# A helical minibinder against a PilZ domain

A phenylalanine on one strand of the target, a PilZ domain-containing protein from Planctomycetota, drew side chains from several helices of the starting minibinder around its ring. Beside it ran a hydrophobic stretch of sheet, bordered by arginines and aspartates.

Target sequence: MSEERRVSPRFGTNFPVTLYVDGNTFPANSINLSERGVCCETTEYFPSFTPVKITLDLPVKNETVEGFGIIVRVRNGMSAGAKGKTYLTSIHFDDIDSDERQKIATYLSVAGNINVG

Starting binder: MSFIEFIKKMNKEGLELLQKQLEEFEENPPESPEKILEMFKELASDEEAERLFEIFLFAWEEEND

A model of the two together, with the target as the first chain:
Amino acid sequence: MSEERRVSPRFGTNFPVTLYVDGNTFPANSINLSERGVCCETTEYFPSFTPVKITLDLPVKNETVEGFGIIVRVRNGMSAGAKGKTYLTSIHFDDIDSDERQKIATYLSVAGNINVG
Amino acid sequence: MSFIEFIKKMNKEGLELLQKQLEEFEENPPESPEKILEMFKELASDEEAERLFEIFLFAWEEEND
């Protein structure tokens, strides 16, 4: 029954993400992206429902998306080796301006064409 | 009031309850997720309840793959 509870298409990604939490910035890299949220690999643990400001440095013509989100889920990261402990941090977008949402939608359109093969 | 401001103003007991409910939802999703929305509407404004519901659905959708 996955069509009725269909996930917004998630596309594997690897672009810089910056999280701003409690006056501090935390660099991260995206793992996947959809219109509803982003999963990124972080070195800091953030409990669910932590508010975050995010910046996505999309690999399209130096576009940067800024917006707000809520931490939804944190899982153990892919920490195979040199980086130490990492986390897979899922963020639901909450307060993103329509112009910024369009940047995400446009990027996902391009990524979908790339992934069709 | 933005949903982010709503979350920031929530007391610690309420926040912990949401975190626990999200964990339970991810582990044992209910047969009818819409019942979660009705429960949220009893605790918050309609707008805040709908945003909470979207967050729970988002978490569940990631769990399905």

All structures here were predicted, and every effect on binding was computed from those models rather than measured. Each variant carried two binder substitutions and was compared with the incumbent, the best design up to that point.

## Helix 4 and the hydrophobic sheet

The first variant changed A to V at position 59 and E to R at position 62. A59 had only grazed target V72 and R73, while E62 made a salt bridge to target R73 and a hydrogen bond to S90. Predicted affinity was lower. The binder could not be placed reliably, plausibly because an arginine now faced another arginine.

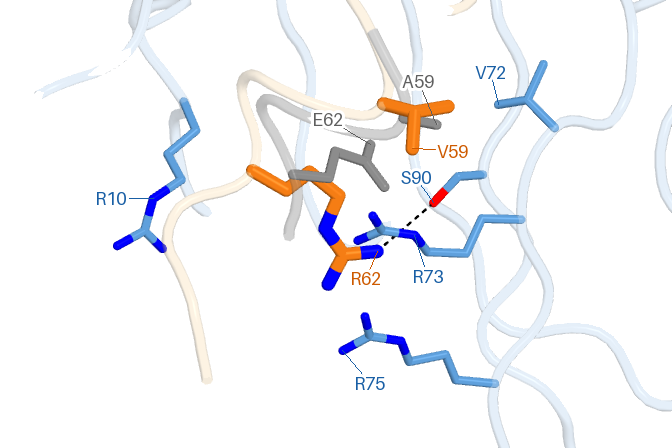
E to R at position 62 and A to V at position 59 near target V72, R73 and S90, with old side chains gray, new ones orange and target residues blue. These views use one predicted model apiece and draw its polar contacts as dashes; the discussion ignores those that don't recur across predictions.

Next came W to Q at position 60, which had no lasting target contact, and E to W at position 63, which paired with target R73. Computed binding was essentially unchanged, and the starting design stayed. W63 lay against R73, suggesting that this salt bridge was replaceable.

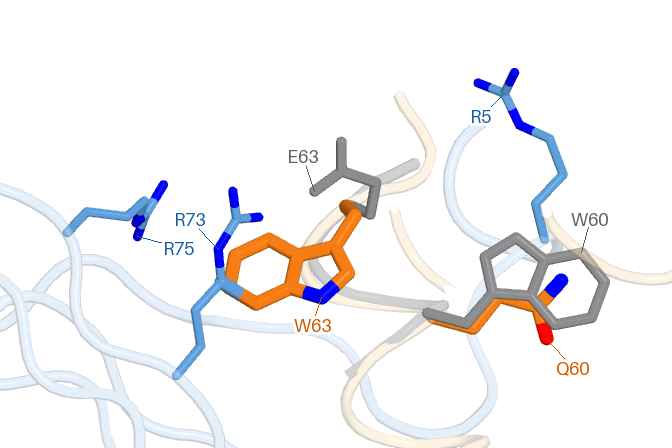
E to W at position 63 and W to Q at position 60, with target R5, R73 and R75.

I to R at position 4 was combined with E to D at position 63. The isoleucine had rested on target P51, F68 and I70, and the glutamate had bridged to R73. This variant came out behind in the prediction, with no dependable docking. A charge on that nonpolar patch was a likely cost, though the shorter acid may have contributed.

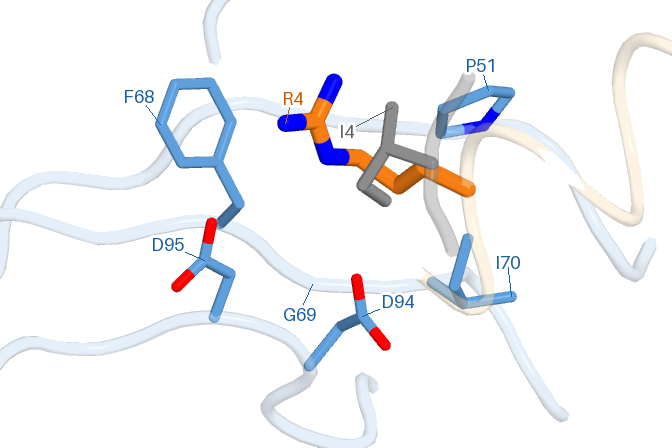
I to R at position 4, with target P51, F68, I70 and D94.

L to F at position 15 altered a contact with target F49, the central phenylalanine, while E to K at position 62 replaced the partner of target R73 and S90. The calculation disfavored the pair and gave no trustworthy arrangement. Charge repulsion at 62 was again plausible, as was crowding around F49.

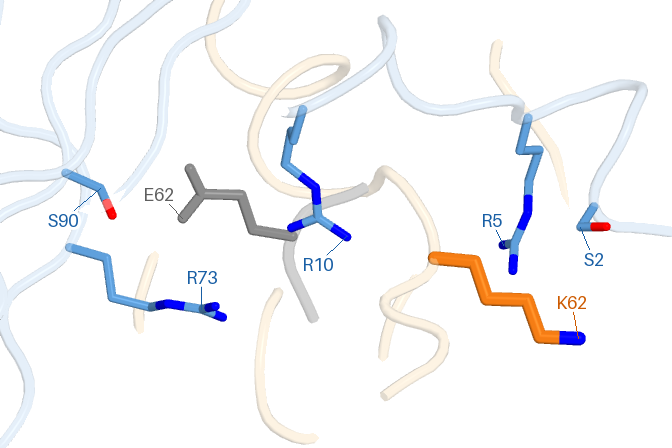
E to K at position 62, overlaid on the earlier design's pose, near target R10, R73 and S90.

R to Y at position 51 came with F to L at position 58. R51 had paired with target D94, and F58 had nestled among target R36, G37, V72, I91 and H92. Computed binding went down, and the binder's placement became uncertain. Leucine may have underfilled the ring's site, but its effect could not be separated from losing the arginine.

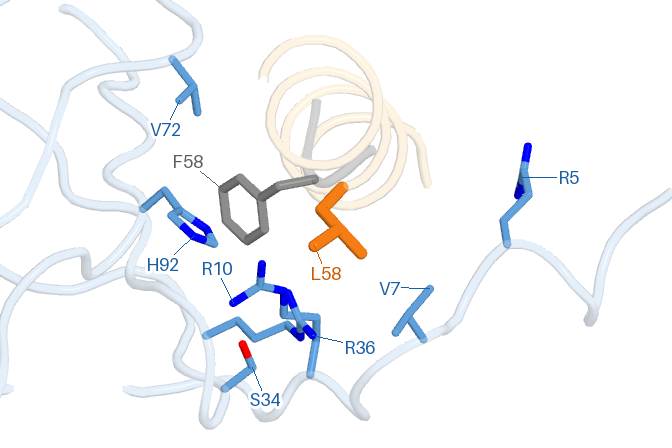
F to L at position 58, with target R36, V72 and H92.

## The arginine-rich edge

The next substitutions were E to L at position 26 and E to A at position 63. E26 had just reached target V72 and R73, and E63 held its salt bridge to R73. Predicted affinity was much higher, and this variant became the incumbent.

L26 packed against target R73, which A63 only brushed. Across the interface, the backbones of binder F3 and I4 gained hydrogen bonds to target D94, while binder R51 lost its bridge to that aspartate. Leucine probably suited the arginine's aliphatic stem, although either substitution could have driven the gain.

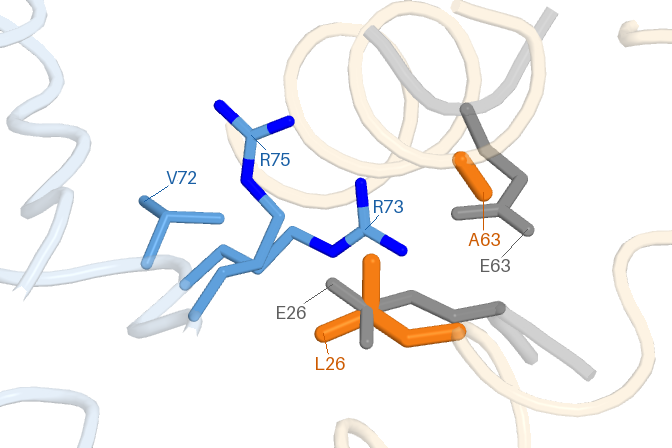
E to L at position 26 and E to A at position 63, with target V72, R73 and R75.

On that background came S to T at position 2 and E to F at position 61. S2 had skimmed target D94, while E61 lay against target R6 and hydrogen-bonded to the V7 backbone. The variant was predicted to bind more tightly, and both changes were kept. T2 touched target D95 and F61 met R6 and R36, though binder D65 lost a salt bridge to R6. Aromatic rings pack well against arginines, which may have helped.

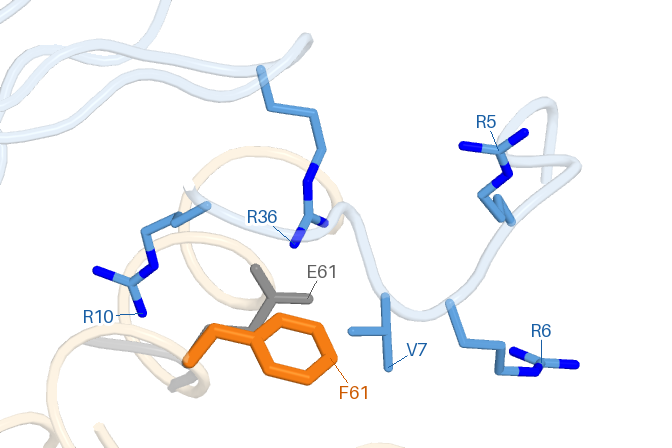
E to F at position 61, with target R6, V7 and R36.

F to E at position 61 then removed that ring from target R6 and R36, alongside D to Q at position 65, whose aspartate had paired with target R10. Computed binding fell. E61 formed a salt bridge to R36, but Q65 made no persistent contact. The new ion pair apparently did not repay the combined losses.

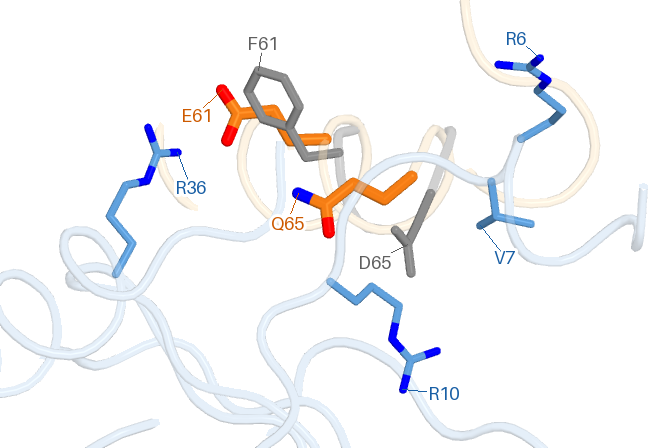
F to E at position 61 and D to Q at position 65, with target R6, R10 and R36.

## Across the central strands

I to M at position 4 was paired with F to N at position 58. I4 had touched target P51, I70 and D94, and F58 occupied its site between target R36, V72 and H92. The variant came out far behind in the prediction. The binder shifted: N58 retained only H92, M4 met P51 and F68 without the backbone bond to D94, and binder E62 lost its hydrogen bonds. A small polar amide was probably a poor replacement for the ring, though methionine may have shared the blame.

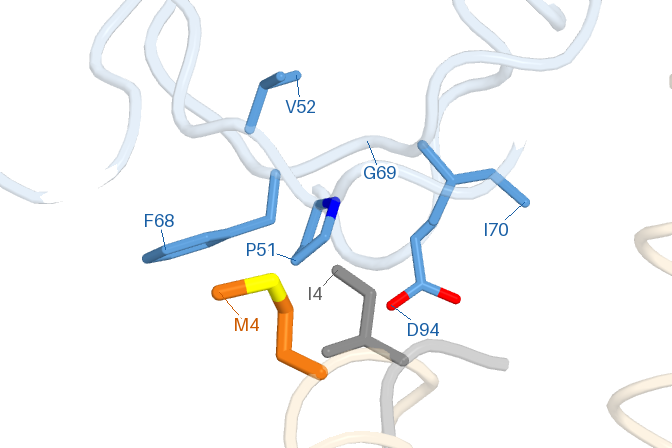
I to M at position 4, with target P51, F68, I70 and D94.

Another variant changed E to Y at position 50, which had no stable target partner, and A to S at position 63, at the fringe of target R73. It was strongly disfavored by the calculation, and no convincing complex emerged. The sparse original contacts did not explain so large an effect.

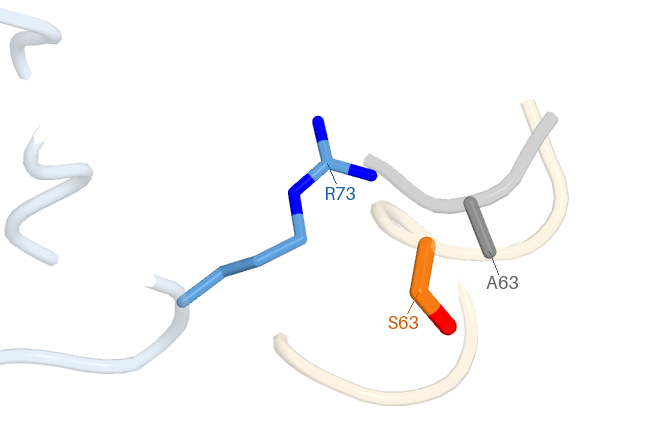
A to S at position 63, beside target R73.

L to A at position 26 shortened the side chain on target R73, and I to M at position 55 replaced one on target I70 and H92. Predicted affinity dropped. A26 lost contact, while M55 additionally reached V72. Salt bridges formed elsewhere, but the backbone bonds from binder F3 and I4 to target D94 disappeared, and the losses seemingly outweighed the additions.

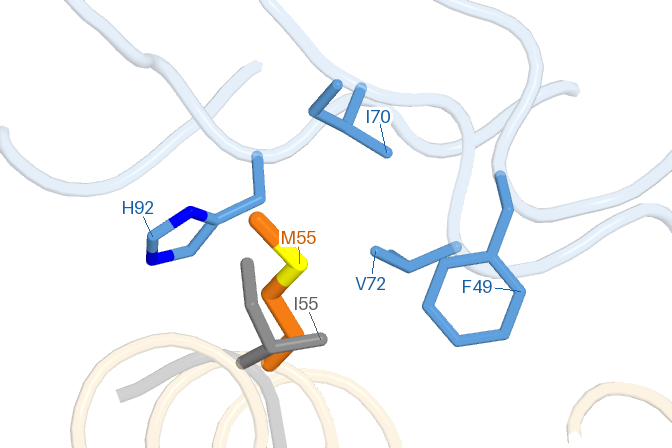
I to M at position 55, with target F49, I70, V72 and H92.

In helix 2, Q to V at position 19 accompanied L to V at position 22. Both old residues had touched target F49, with Q19 also bonding to the S48 backbone and L22 reaching V72. Computed binding went down sharply, leaving no reliable model of the complex. Two short, branched side chains may have uncovered F49 or weakened the helix.

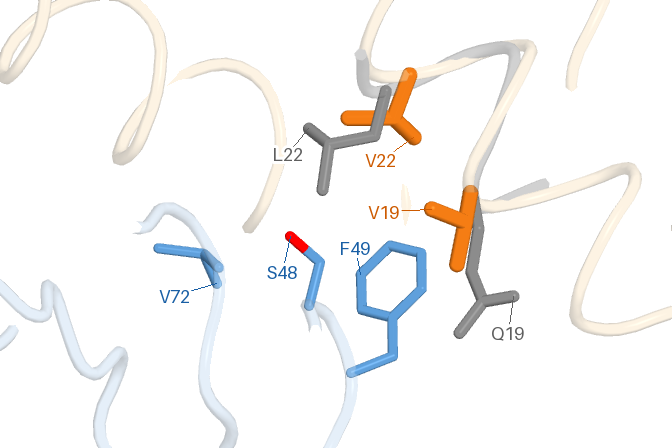
Q to V at position 19 and L to V at position 22, with target S48, F49 and V72.

## The aspartate edge and its neighboring sheet

F to Y at position 3 came with A to V at position 63. F3 had lain on target F49 and I70, and A63 scarcely met target R73. The variant was predicted to bind far more weakly. Y3 sat against target P51, I70 and D94, the backbone bonds to D94 were lost, and V63 remained peripheral. The added hydroxyl may have displaced the start of helix 1, although a cost from valine could not be excluded.

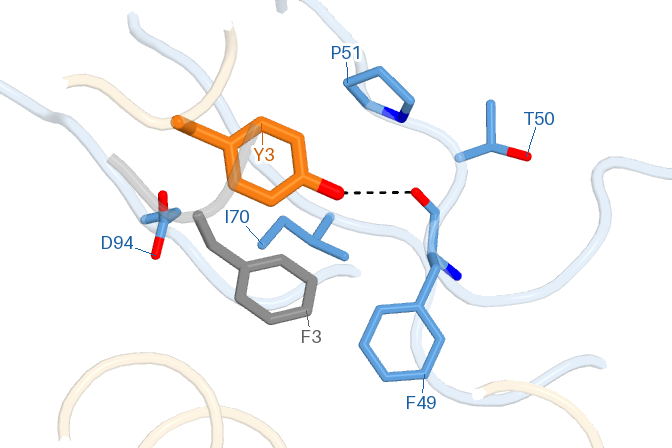
F to Y at position 3, with the old binder overlaid on the new pose, near target F49, P51, I70 and D94.

I to S at position 4 was tried with E to D at position 62. I4 had contacted target P51, I70 and D94, while E62 engaged target R10, R73 and S90. The pair came out behind in the prediction. D62 kept those partners and added a salt bridge to R73, whereas S4 held only P51, pointing to the lost isoleucine as the likelier cause.

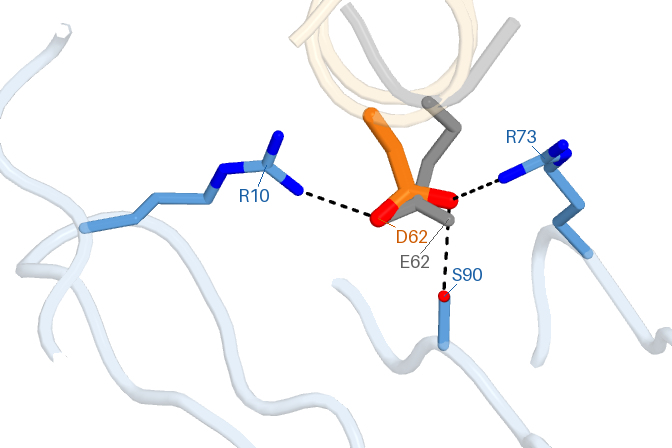
E to D at position 62, with target R10, R73 and S90.

Q to K at position 19 and I to V at position 55 followed. Q19 had engaged target S48 and F49, and I55 rested on target I70 and H92. Computed binding went up, making this the incumbent. K19 kept F49 without the S48 hydrogen bond, V55 kept only I70, and binder I7 and L15 left F49. These thinner contacts offered no clear explanation for the gain.

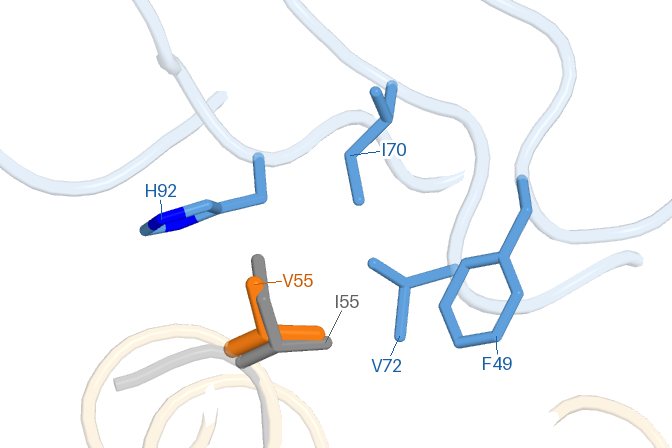
I to V at position 55, with target F49, I70, V72 and H92.

T to R at position 2 was combined with I to V at position 4. T2 had hydrogen-bonded to target D94 and touched D95, while I4 lay on target P51, I70 and D94. Predicted affinity was lower. R2 spread across target F68, D94 and D95 without the hydrogen bond, and V4 kept its backbone bond but packed only against P51. Either loss could have mattered.

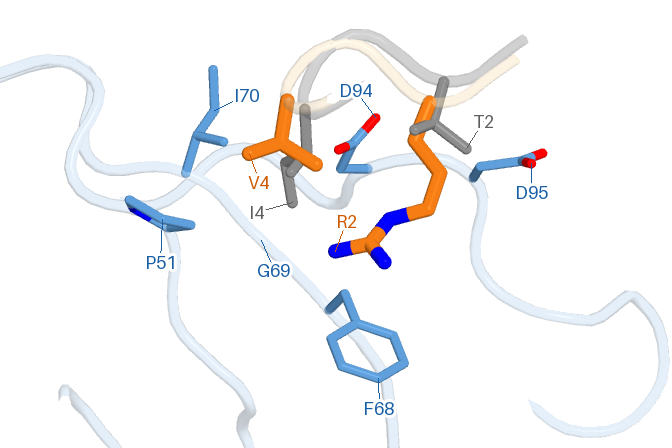
I to V at position 4 and T to R at position 2, with target P51, F68, I70, D94 and D95.

## The whole interface

The best design overall was the variant that introduced K19 and V55, having inherited T2, L26, F61 and A63. It was predicted to bind much more tightly than the start, with a confidently modelled interface.

Final binder: MTFIEFIKKMNKEGLELLKKQLEEFLENPPESPEKILEMFKELASDEEAERLFEVFLFAWFEAND

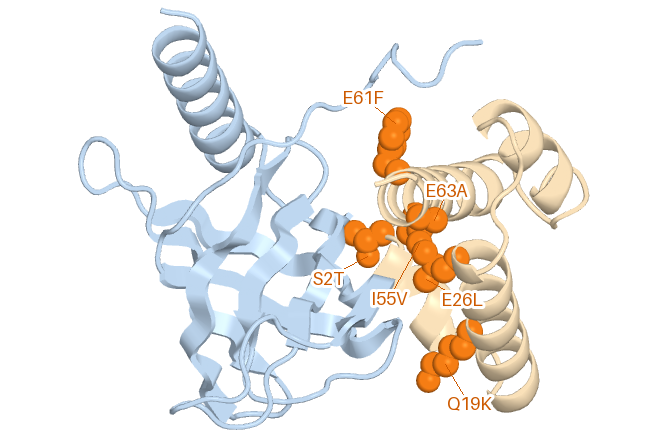
The final complex, with the target pale blue, the binder pale orange and side chains that differ from the start as orange spheres.

The predictions favored a hydrophobic center: binder F3 and I4 over target F49, P51 and I70, binder L18, K19 and L22 around F49, a compact V55 on I70, and aromatic F58 between target R36, V72 and H92. At one edge they favored hydrogen bonds from binder T2 and the backbone of helix 1 to target D94. At the other they favored binder L26 against target R73, acidic E62 and D65 facing the target's arginines, a small A63, and F61, which ended up against target V7.

Because substitutions came in pairs, individual effects remained inferences. The calculation disfavored variants with a positive charge at binder position 62, a nonaromatic residue at 58, tyrosine at 3, shortened side chains at 22 or 26, or any tested replacement for isoleucine at 4.